Mutating a nanobody against a bacterial reverse transcriptase domain

A phenylalanine on one strand of the target, a bacterial reverse transcriptase domain-containing protein, stood out for the cluster of nanobody side chains gathered around it. Every structure and outcome described here was computed, and none was measured.

Target sequence: MTRLGLTLNEAKTSIKQARRERFDFLGYTFGPHRFRKDGHWYLGASPSKKSVARLRRKVGDLLIPSNVGIWPEVRDRLNRMLQGWSAYFSYGTRLMAYRAVDNYVLERVRHFLRRRHKVKSRGATYFSDDMVFGELGVLRLRHVHVGSLPSALK

Starting nanobody: QVKLEESGGGLVQAGGSLRLSCAASERTSGIRLDAWFRQAPGAEREFVAVISSNGRDTYYADSVKGRFTISRDNAKVTVYLQMNNLKREDTAVYFCAVILPGQTPGDPDASFYWGQGTQVTVSS

The predicted pose of the binder on its target:
């Protein structure tokens, strides 16, 4: 998939070439990306590794055992964090990063609630995906519909 | 369609300076990023520098940091690359690029528009 002005040479494109053309700017990684379905290269933008790591750190800091807030308050703080981040990272190839964040958030929420409720079972079924993103009300990023470009790119 | 015209390339002695210009055929509405890339003979094209639409945010490849400066004149839709203390390793064809973020939510692609390139040759 190629936008105007440049056609990637699929036979020559490599990790080395992609690394030389890629750059991180304003929280995004721009340049060559691999299309998930068939592995071909295209020019694009996605949330940078540093941006994802920063969000994961903030989520982890919120969901520490010493946080004694009631679940609705913790959930709302978590969701504001996720919503703000996803609104900023609404441009380009975002679903891989969104899925990675969803997986991380799920595991951190499970850990937080198991510790808080002193659950001894390590089975995932006690706080399933459906419970966390449904009954417990945690925002699932890969289902978020986004509307506008981030102001920092303006 | 945005058309890009580079100028300012040429032959320069090591330690010298050169200023590249990239003129766009039209103003783009909305957000755009302007960047410079370069490609030496037999090498892959590599990122050099990028500037935000308001001109306040910049980023440089490590190999040029401190020596090259990207800037823009928003009134004229022109982007510049000031290259100081040039080295033999800076010899390459330099391409300007305009990056337009997709306007449709969920669009996976940025639009990249490229100039045809201008040769910079640094003699020893």
């Amino acid at each position: 998939m190629t936008r105007l002005g440049l056609t990637l040479n699929e036979a020559k494109t490599s990790i080395k070439q992609a690394r030389r053309e890629r750059f991180d700017f304003l929280g995004y990684t721009f340049g060559p990306h691999r299309f998930r379905k068939d592995g071909h290269w295209y020019l694009g933008a996605s949330p940078s590794k540093k941006s994802v790591a920063r969000l994961r750190r903030k989520v982890g800091d919120l969901l520490i055992p010493s946080n004694v807030g009631i679940w609705p308050e913790v959930r709302d703080r978590l969701n504001r964090m996720l919503q703000g981040w996803s609104a900023y990272f609404s441009y380009g190839t975002r679903l891989m990063a969104y899925r990675a964040v969803d997986n991380y958030v799920l595991e951190r929420v499970r850990h937080f609630l198991r510790r808080r409720h002193k659950v001894k079972s390590r089975g995932a079924t006690y706080f399933s995906d459906d419970m966390v993103f449904g009954e417990l009300g945690v925002l699932r990023l890969r289902h978020v519909h986004v509307g506008s470009l981030p102001s920092a790119l303006k | 369609q945005v058309k890009l015209e580079e100028s300012g390339g040429g032959l320069v002695q090591a330690g010298g300076s050169l200023r590249l210009s990239c003129a766009a055929s039209e103003r783009t509405s909305g957000i755009r990023l302007d960047a410079w890339f370069r490609q030496a003979p037999g090498a892959e094209r590599e990122f050099v520098a990028v500037i935000s639409s308001n001109g306040r945010d910049t980023y440089y490849a490590d190999s040029v940091k401190g020596r090259f400066t990207i800037s823009r004149d928003n009134a004229k839709v022109t982007v510049y690359l000031q290259m100081n203390n040039l080295k033999r390793e800076d010899t390459a064809v330099y391409f300007c690029a305009v990056i337009l973020p997709g306007q449709t939510p969920g669009d996976p692609d940025a639009s990249f528009y490229w100039g045809q390139g201008t040769q910079v040759t640094v003699s020893s």

Numbering runs sequentially along each chain and follows no antibody scheme. That phenylalanine, target Phe25, formed an aromatic patch with Phe23 and Phe30, covered by binder residues including Leu33, Val50, Tyr59 and Ile99. Binder framework residues Arg45 and Glu46 made salt bridges to target Glu21 and Arg20, while CDR3 reached the target loop around Tyr91. Each mutant was built on, and compared with, the best design so far, called the baseline.

With G102L/F112I in place, the binder was predicted to underperform the baseline. In CDR3, Gly102 had hydrogen-bonded through its backbone to target Tyr91, and Phe112 had rested against target Gly31 and Leu43. The mutant could not be placed reliably on the target, and the two mutations' effects could not be separated.

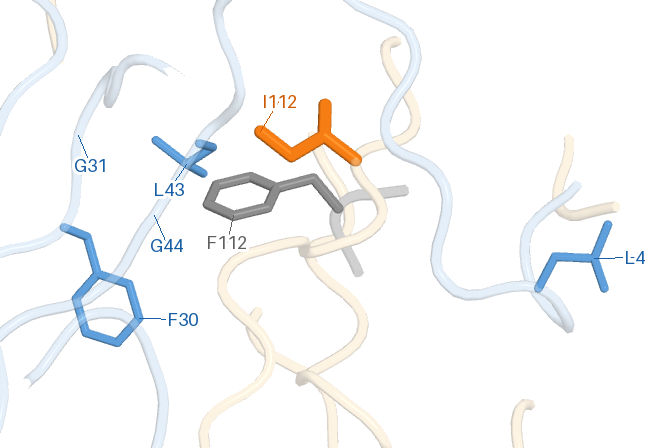
F112I beside target Phe30, Gly31 and Leu43, with the old side chain gray, the new one orange and target residues blue. Each close-up shows one of several predicted models, with close polar atoms joined by dashes; the description keeps to bonds found in a majority of the models.

Predicted binding under I31L/G102D was preserved, and the baseline stayed. CDR1 residue 31 exchanged contact with target Leu149, Leu153 and Lys154 for a backbone hydrogen bond to Tyr91. Binder Asp102 bonded backbone to backbone with target Ser90 and met Gly92 and Arg94. The binder shifted and its Arg45 salt bridge broke, so gains and losses may have cancelled.

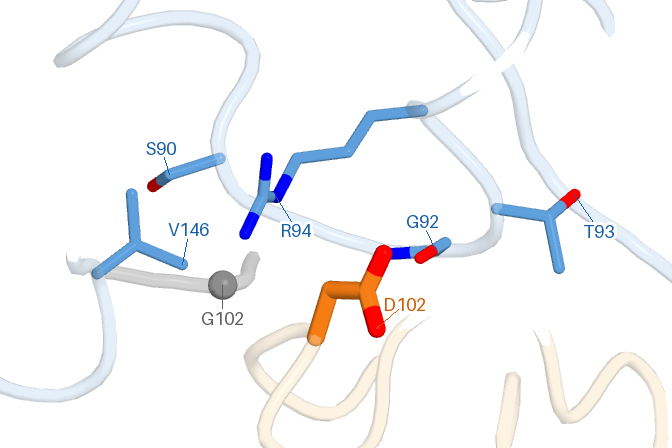
G102D near target Ser90, Gly92 and Arg94, with the old binder laid onto the new pose.

Incorporating F112I alone reduced predicted affinity and left no dependable model of the complex. Isoleucine is hydrophobic too, but its branched shape probably could not replace a flat ring against target Gly31 and Leu43. Glycine leaves the backbone exposed, offering a surface that aromatic rings cover well.

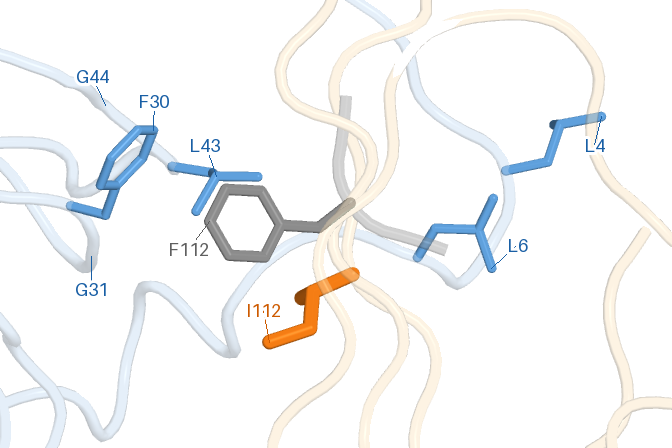
F112I with target Gly31, Leu43 and Gly44.

The computed outcome for P108G/Y113E, set against the baseline, was a wash, and neither CDR3 mutation was kept. Residue 108 lost its backbone hydrogen bond to target Thr93, while residue 113 had no lasting contact before or after. The binder shifted and its Ile31 reached target Tyr91, perhaps compensating.

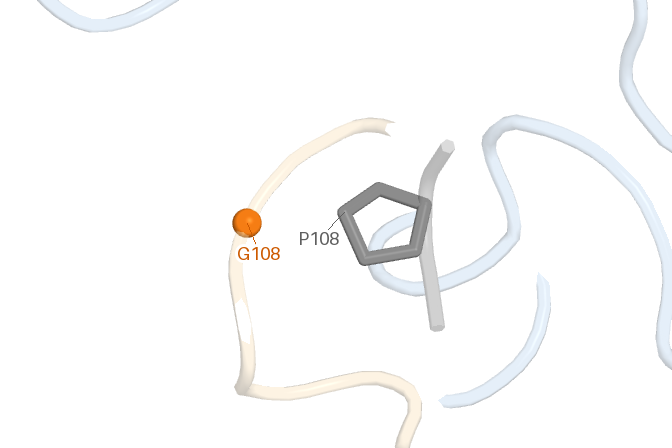
P108G with the old binder laid onto the new pose and no target residue near enough to draw.

The outcome of L33Y/S111F was a predicted gain in binding, making this mutant the baseline. In CDR1, Tyr33 retained leucine's contacts with target Phe25 and Phe30 and added Leu26. In CDR3, residue 111 held no stable contact in either form, and Asp109 left target Tyr42. A larger ring on the aromatic patch is a plausible explanation, but neither mutation was tested alone.

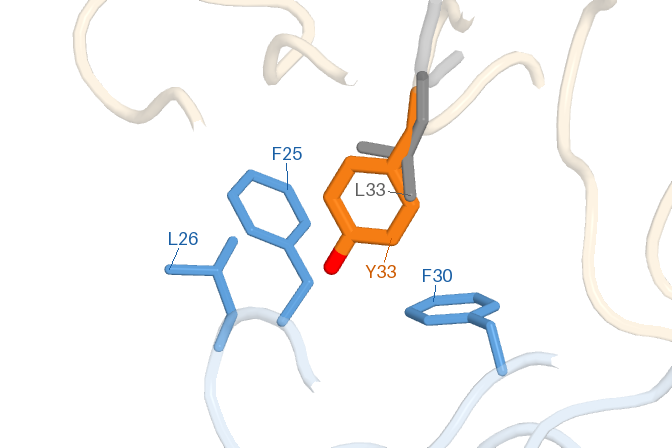
L33Y with target Phe25, Leu26 and Phe30.

The modelled effect of D57L was strongly unfavorable for binding. CDR2 Asp57 had lain against target Phe25 and Leu26, neighbors that might seem to suit leucine, yet the mutant found no convincing position. The contacts do not explain this, although aspartate may have supported the loop's shape.

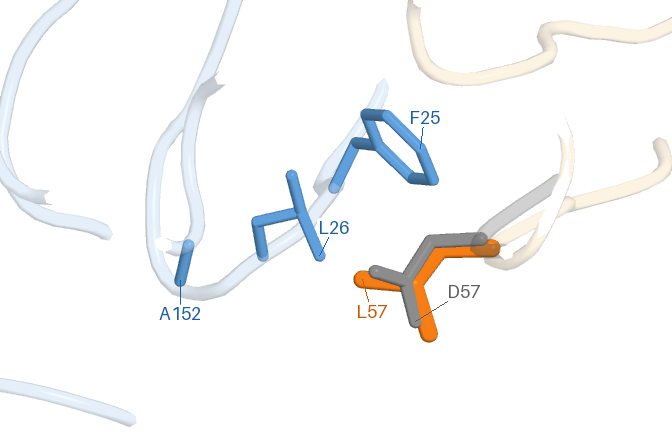
D57L with target Phe25, Leu26 and Ala152.

With I99V in place, the binder fell far below the baseline in predicted binding. CDR3 Ile99 had spanned target Phe23 and Phe30. Valine is only one carbon smaller, but no reliable complex emerged, suggesting that the extra reach was needed to fill the space against those rings.

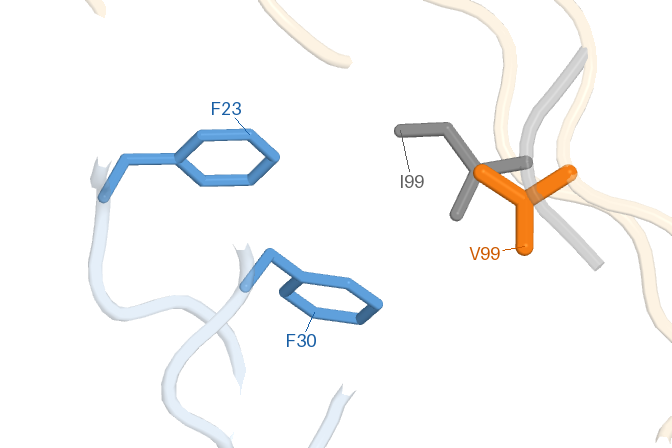
I99V laid onto the earlier design's pose, with target Phe23 and Phe30.

Predicted binding under L100G was severely impaired. CDR3 Leu100 had made no persistent target contact, so lost packing at the interface cannot explain why the mutant's placement became uncertain. Glycine allows much more backbone motion and may have loosened the loop next to binder Ile99.

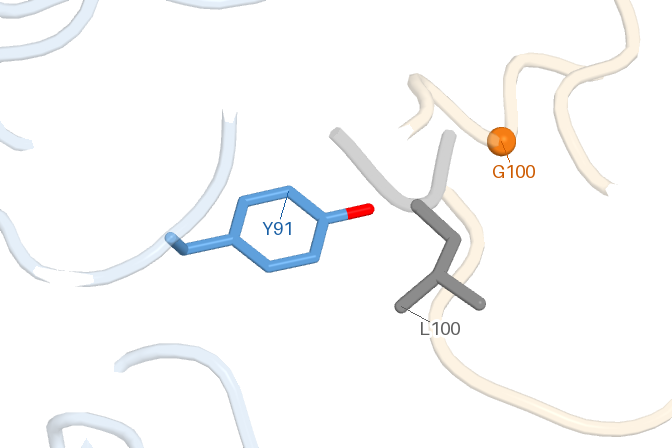
L100G with target Tyr91.

Incorporating D57I/D109L lowered predicted affinity. CDR2 Ile57 still met target Phe25 and Leu26, and CDR3 Leu109 gained contact with target Tyr42 and a backbone hydrogen bond to Tyr91. The binder shifted, making further contacts but drawing its Ile99 off target Phe30. That loss, or the removal of either aspartate, may have outweighed the additions.

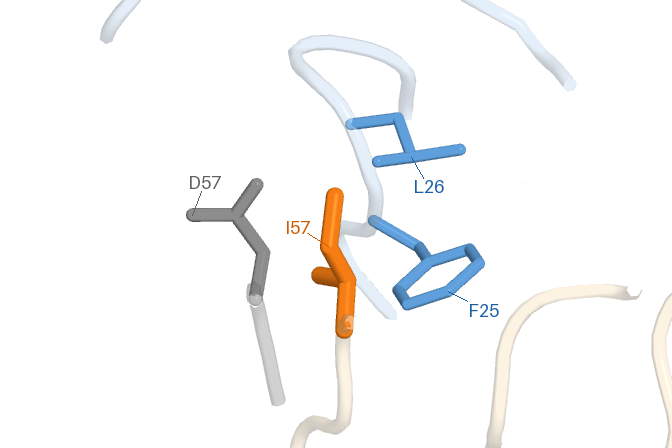
D57I with target Phe25 and Leu26.

The computed outcome for P101Y, relative to the baseline, was a large loss. CDR3 Pro101 had only grazed target Phe30, Ala45, Tyr91 and Gly92, and the mutant gave no trustworthy arrangement. Whatever room lay among those residues was probably a poor match for a broad, rigid ring.

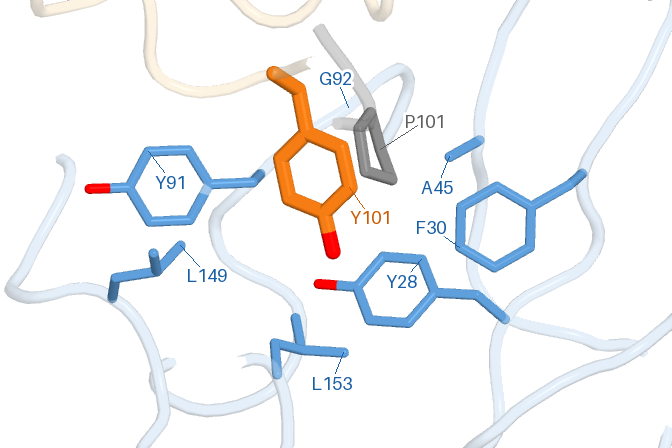
P101Y with target Tyr28, Phe30, Ala45 and Tyr91.

The outcome of S52W/A110L was a steep loss of predicted binding, with no well-defined complex. CDR2 Ser52 had sat against target Phe25, and CDR3 Ala110 against target Gly44. Both mutations added bulk where a small side chain already reached the target, so either could have caused crowding.

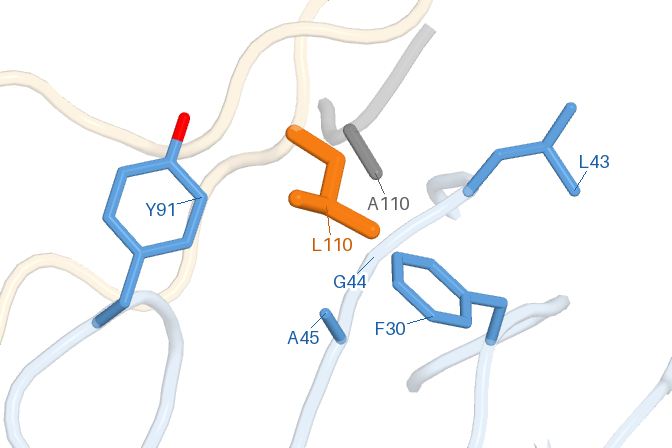
A110L laid onto the earlier design's pose, with target Leu43, Gly44 and Ala45.

The modelled effect of I51Y/F111L was highly unfavorable, and the binder's position was left unresolved. CDR2 Ile51 had merely brushed target Phe25, and CDR3 Phe111 had no consistent partner on the target. These contacts explain little, though either residue might have supported the nanobody's own structure.

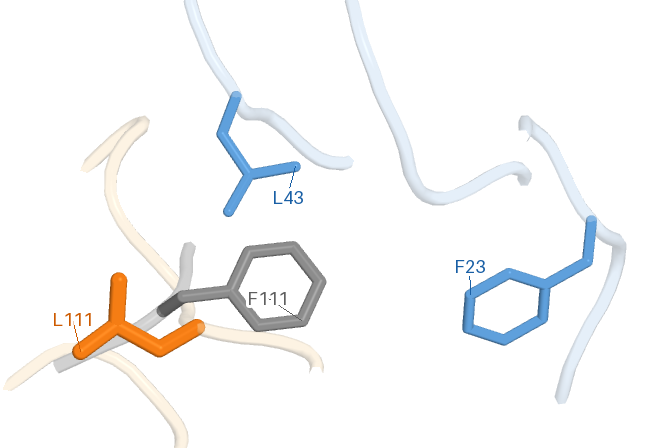
F111L with target Phe23 and Leu43.

With Y33N/A110L in place, the binder was predicted to perform far worse than the baseline and could not be positioned with confidence. Asparagine removed the ring that had covered target Phe25, Leu26 and Phe30, while leucine again added bulk by target Gly44. Both mutants carrying A110L thus fared badly, which made it suspect without isolating it.

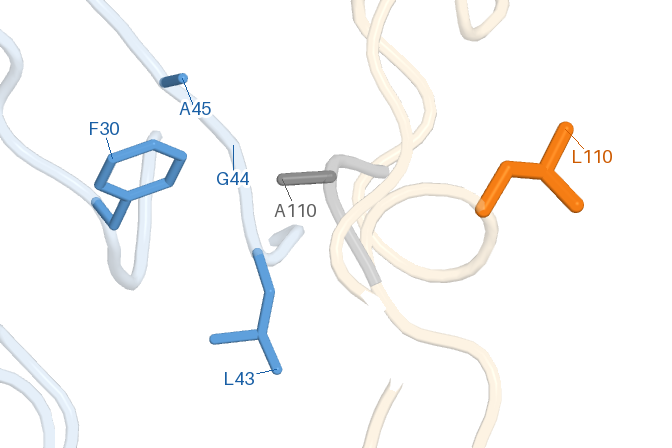
A110L laid onto the earlier design's pose, with target Phe30, Gly44 and Ala45.

Predicted binding under F111Y was sharply impaired, and no credible complex remained. The mutation added just a hydroxyl to a CDR3 ring without stable target contacts, so the interface offers no direct explanation. Serine had been tolerated here, which suggests that the trouble was a polar group at the ring's far tip, perhaps in a confined space.

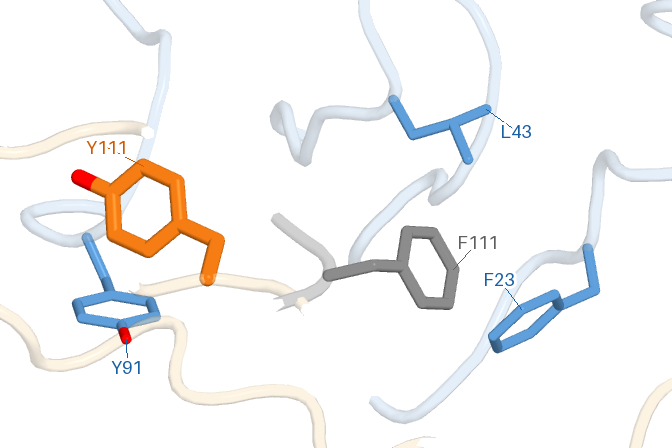
F111Y laid onto the earlier design's pose, with target Phe23, Leu43 and Tyr91.

Incorporating A110T greatly boosted predicted affinity, and the mutation joined L33Y/S111F in the baseline. CDR3 Thr110 kept alanine's contact with target Gly44 and added a hydrogen bond to the backbone of target Ala45. Threonine probably suited this strand because it offered both a methyl for packing and a hydroxyl for bonding, with less bulk than leucine.

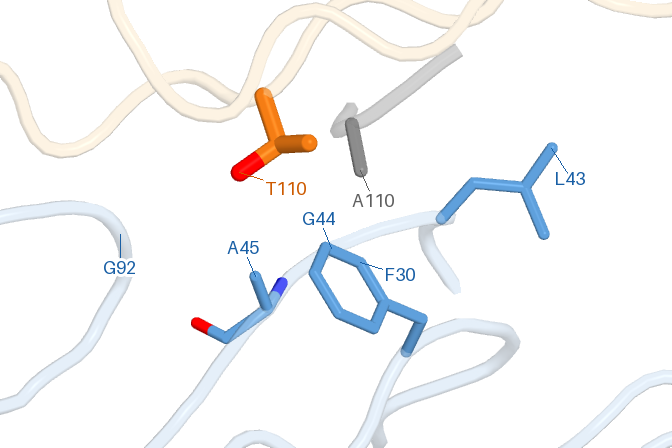
A110T with target Leu43, Gly44 and Ala45.

The computed outcome for P101M/T104S, compared with that baseline, was a gain, and both CDR3 mutations were carried forward. Pro101 had by then rested on target Tyr91, whereas Met101 also reached Tyr28 and Phe30. Residue 104 only skimmed target Tyr91 before and after. Flexible methionine may have fitted among the rings where tyrosine could not, although its share of the gain was not isolated.

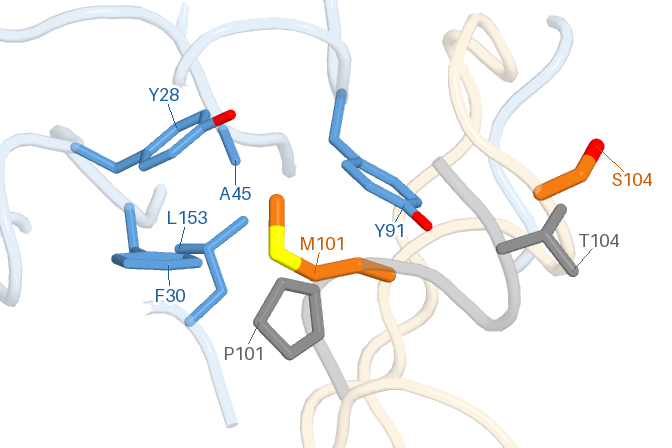
P101M/T104S with target Tyr28, Phe30 and Tyr91.

The outcome of Y59F/T110S was a loss of predicted binding. CDR2 Phe59 touched target Phe23 as well as Phe25, but Ser110 let go of target Gly44 and Ala45. Binder Trp114 gained target Leu43, while binder Phe37 and Ile99 lost Phe23 and binder Gly106 lost its bond to target Arg94. Threonine's methyl may have mattered, though Y59F could also have contributed.

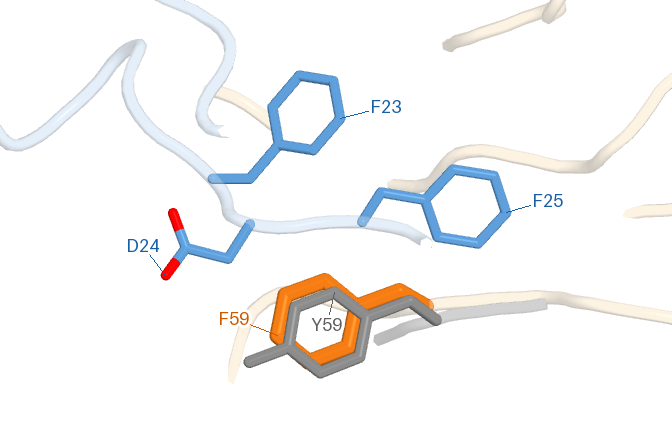
Y59F with target Phe23, Asp24 and Phe25.

The modelled effect of V50D/T58L was very unfavorable, leaving no reliable placement. In CDR2, Val50 had nestled against target Phe23 and Phe25, while Thr58 had scarcely reached Phe25. Burying a charge against those rings would probably be costly, but the pairing leaves the cause uncertain.

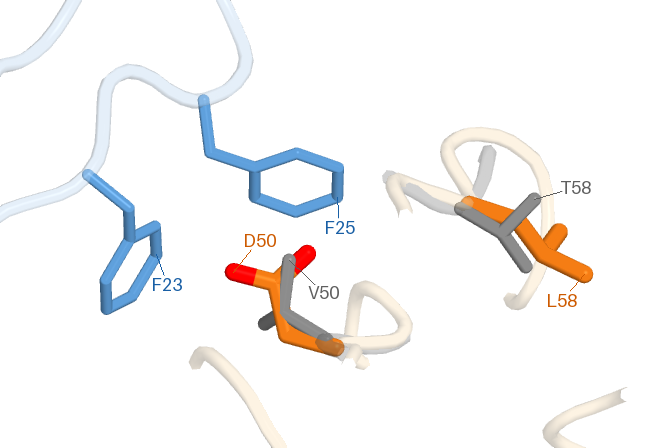
V50D/T58L laid onto the earlier design's pose, with target Phe23 and Phe25.

The best design overall carried L33Y/P101M/T104S/A110T/S111F. It was predicted to bind far better than the starting nanobody, through a confidently modelled interface.

Final nanobody: QVKLEESGGGLVQAGGSLRLSCAASERTSGIRYDAWFRQAPGAEREFVAVISSNGRDTYYADSVKGRFTISRDNAKVTVYLQMNNLKREDTAVYFCAVILMGQSPGDPDTFFYWGQGTQVTVSS

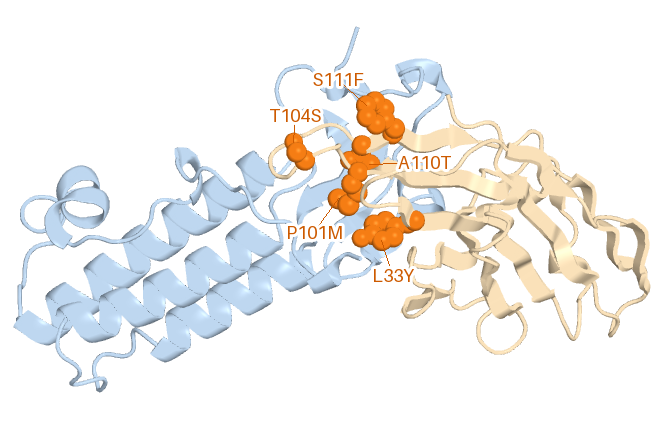
The whole final complex, with the target pale blue, the binder pale orange and side chains that differ from the start as orange spheres.

The predictions favored a binder that covered target Phe23, Phe25 and Phe30 with closely fitting, largely hydrophobic side chains: an aromatic Tyr33, a compact Val50, the full length of Ile99 and a flexible Met101 extending to target Tyr28 and Tyr91. The clearest single improvement was a small side chain able to pack and hydrogen-bond, binder Thr110, against target Gly44 and Ala45. Nearby, binder position 112 was better served by a flat ring than by isoleucine. The final model also retained the salt bridges from binder Arg45 and Glu46, and tied the backbone of binder Gly106 and Asp107 to target Ser90 and Gly92.

The predictions disfavored shortening binder Ile99, placing tyrosine at 101 or 111, and making Asp57 hydrophobic. Paired mutations also cautioned, less firmly, against a charge at 50 and bulk at 52 or 110. Binder Leu100 and Phe111 were best retained even without stable target contacts, perhaps because they held CDR3 in shape.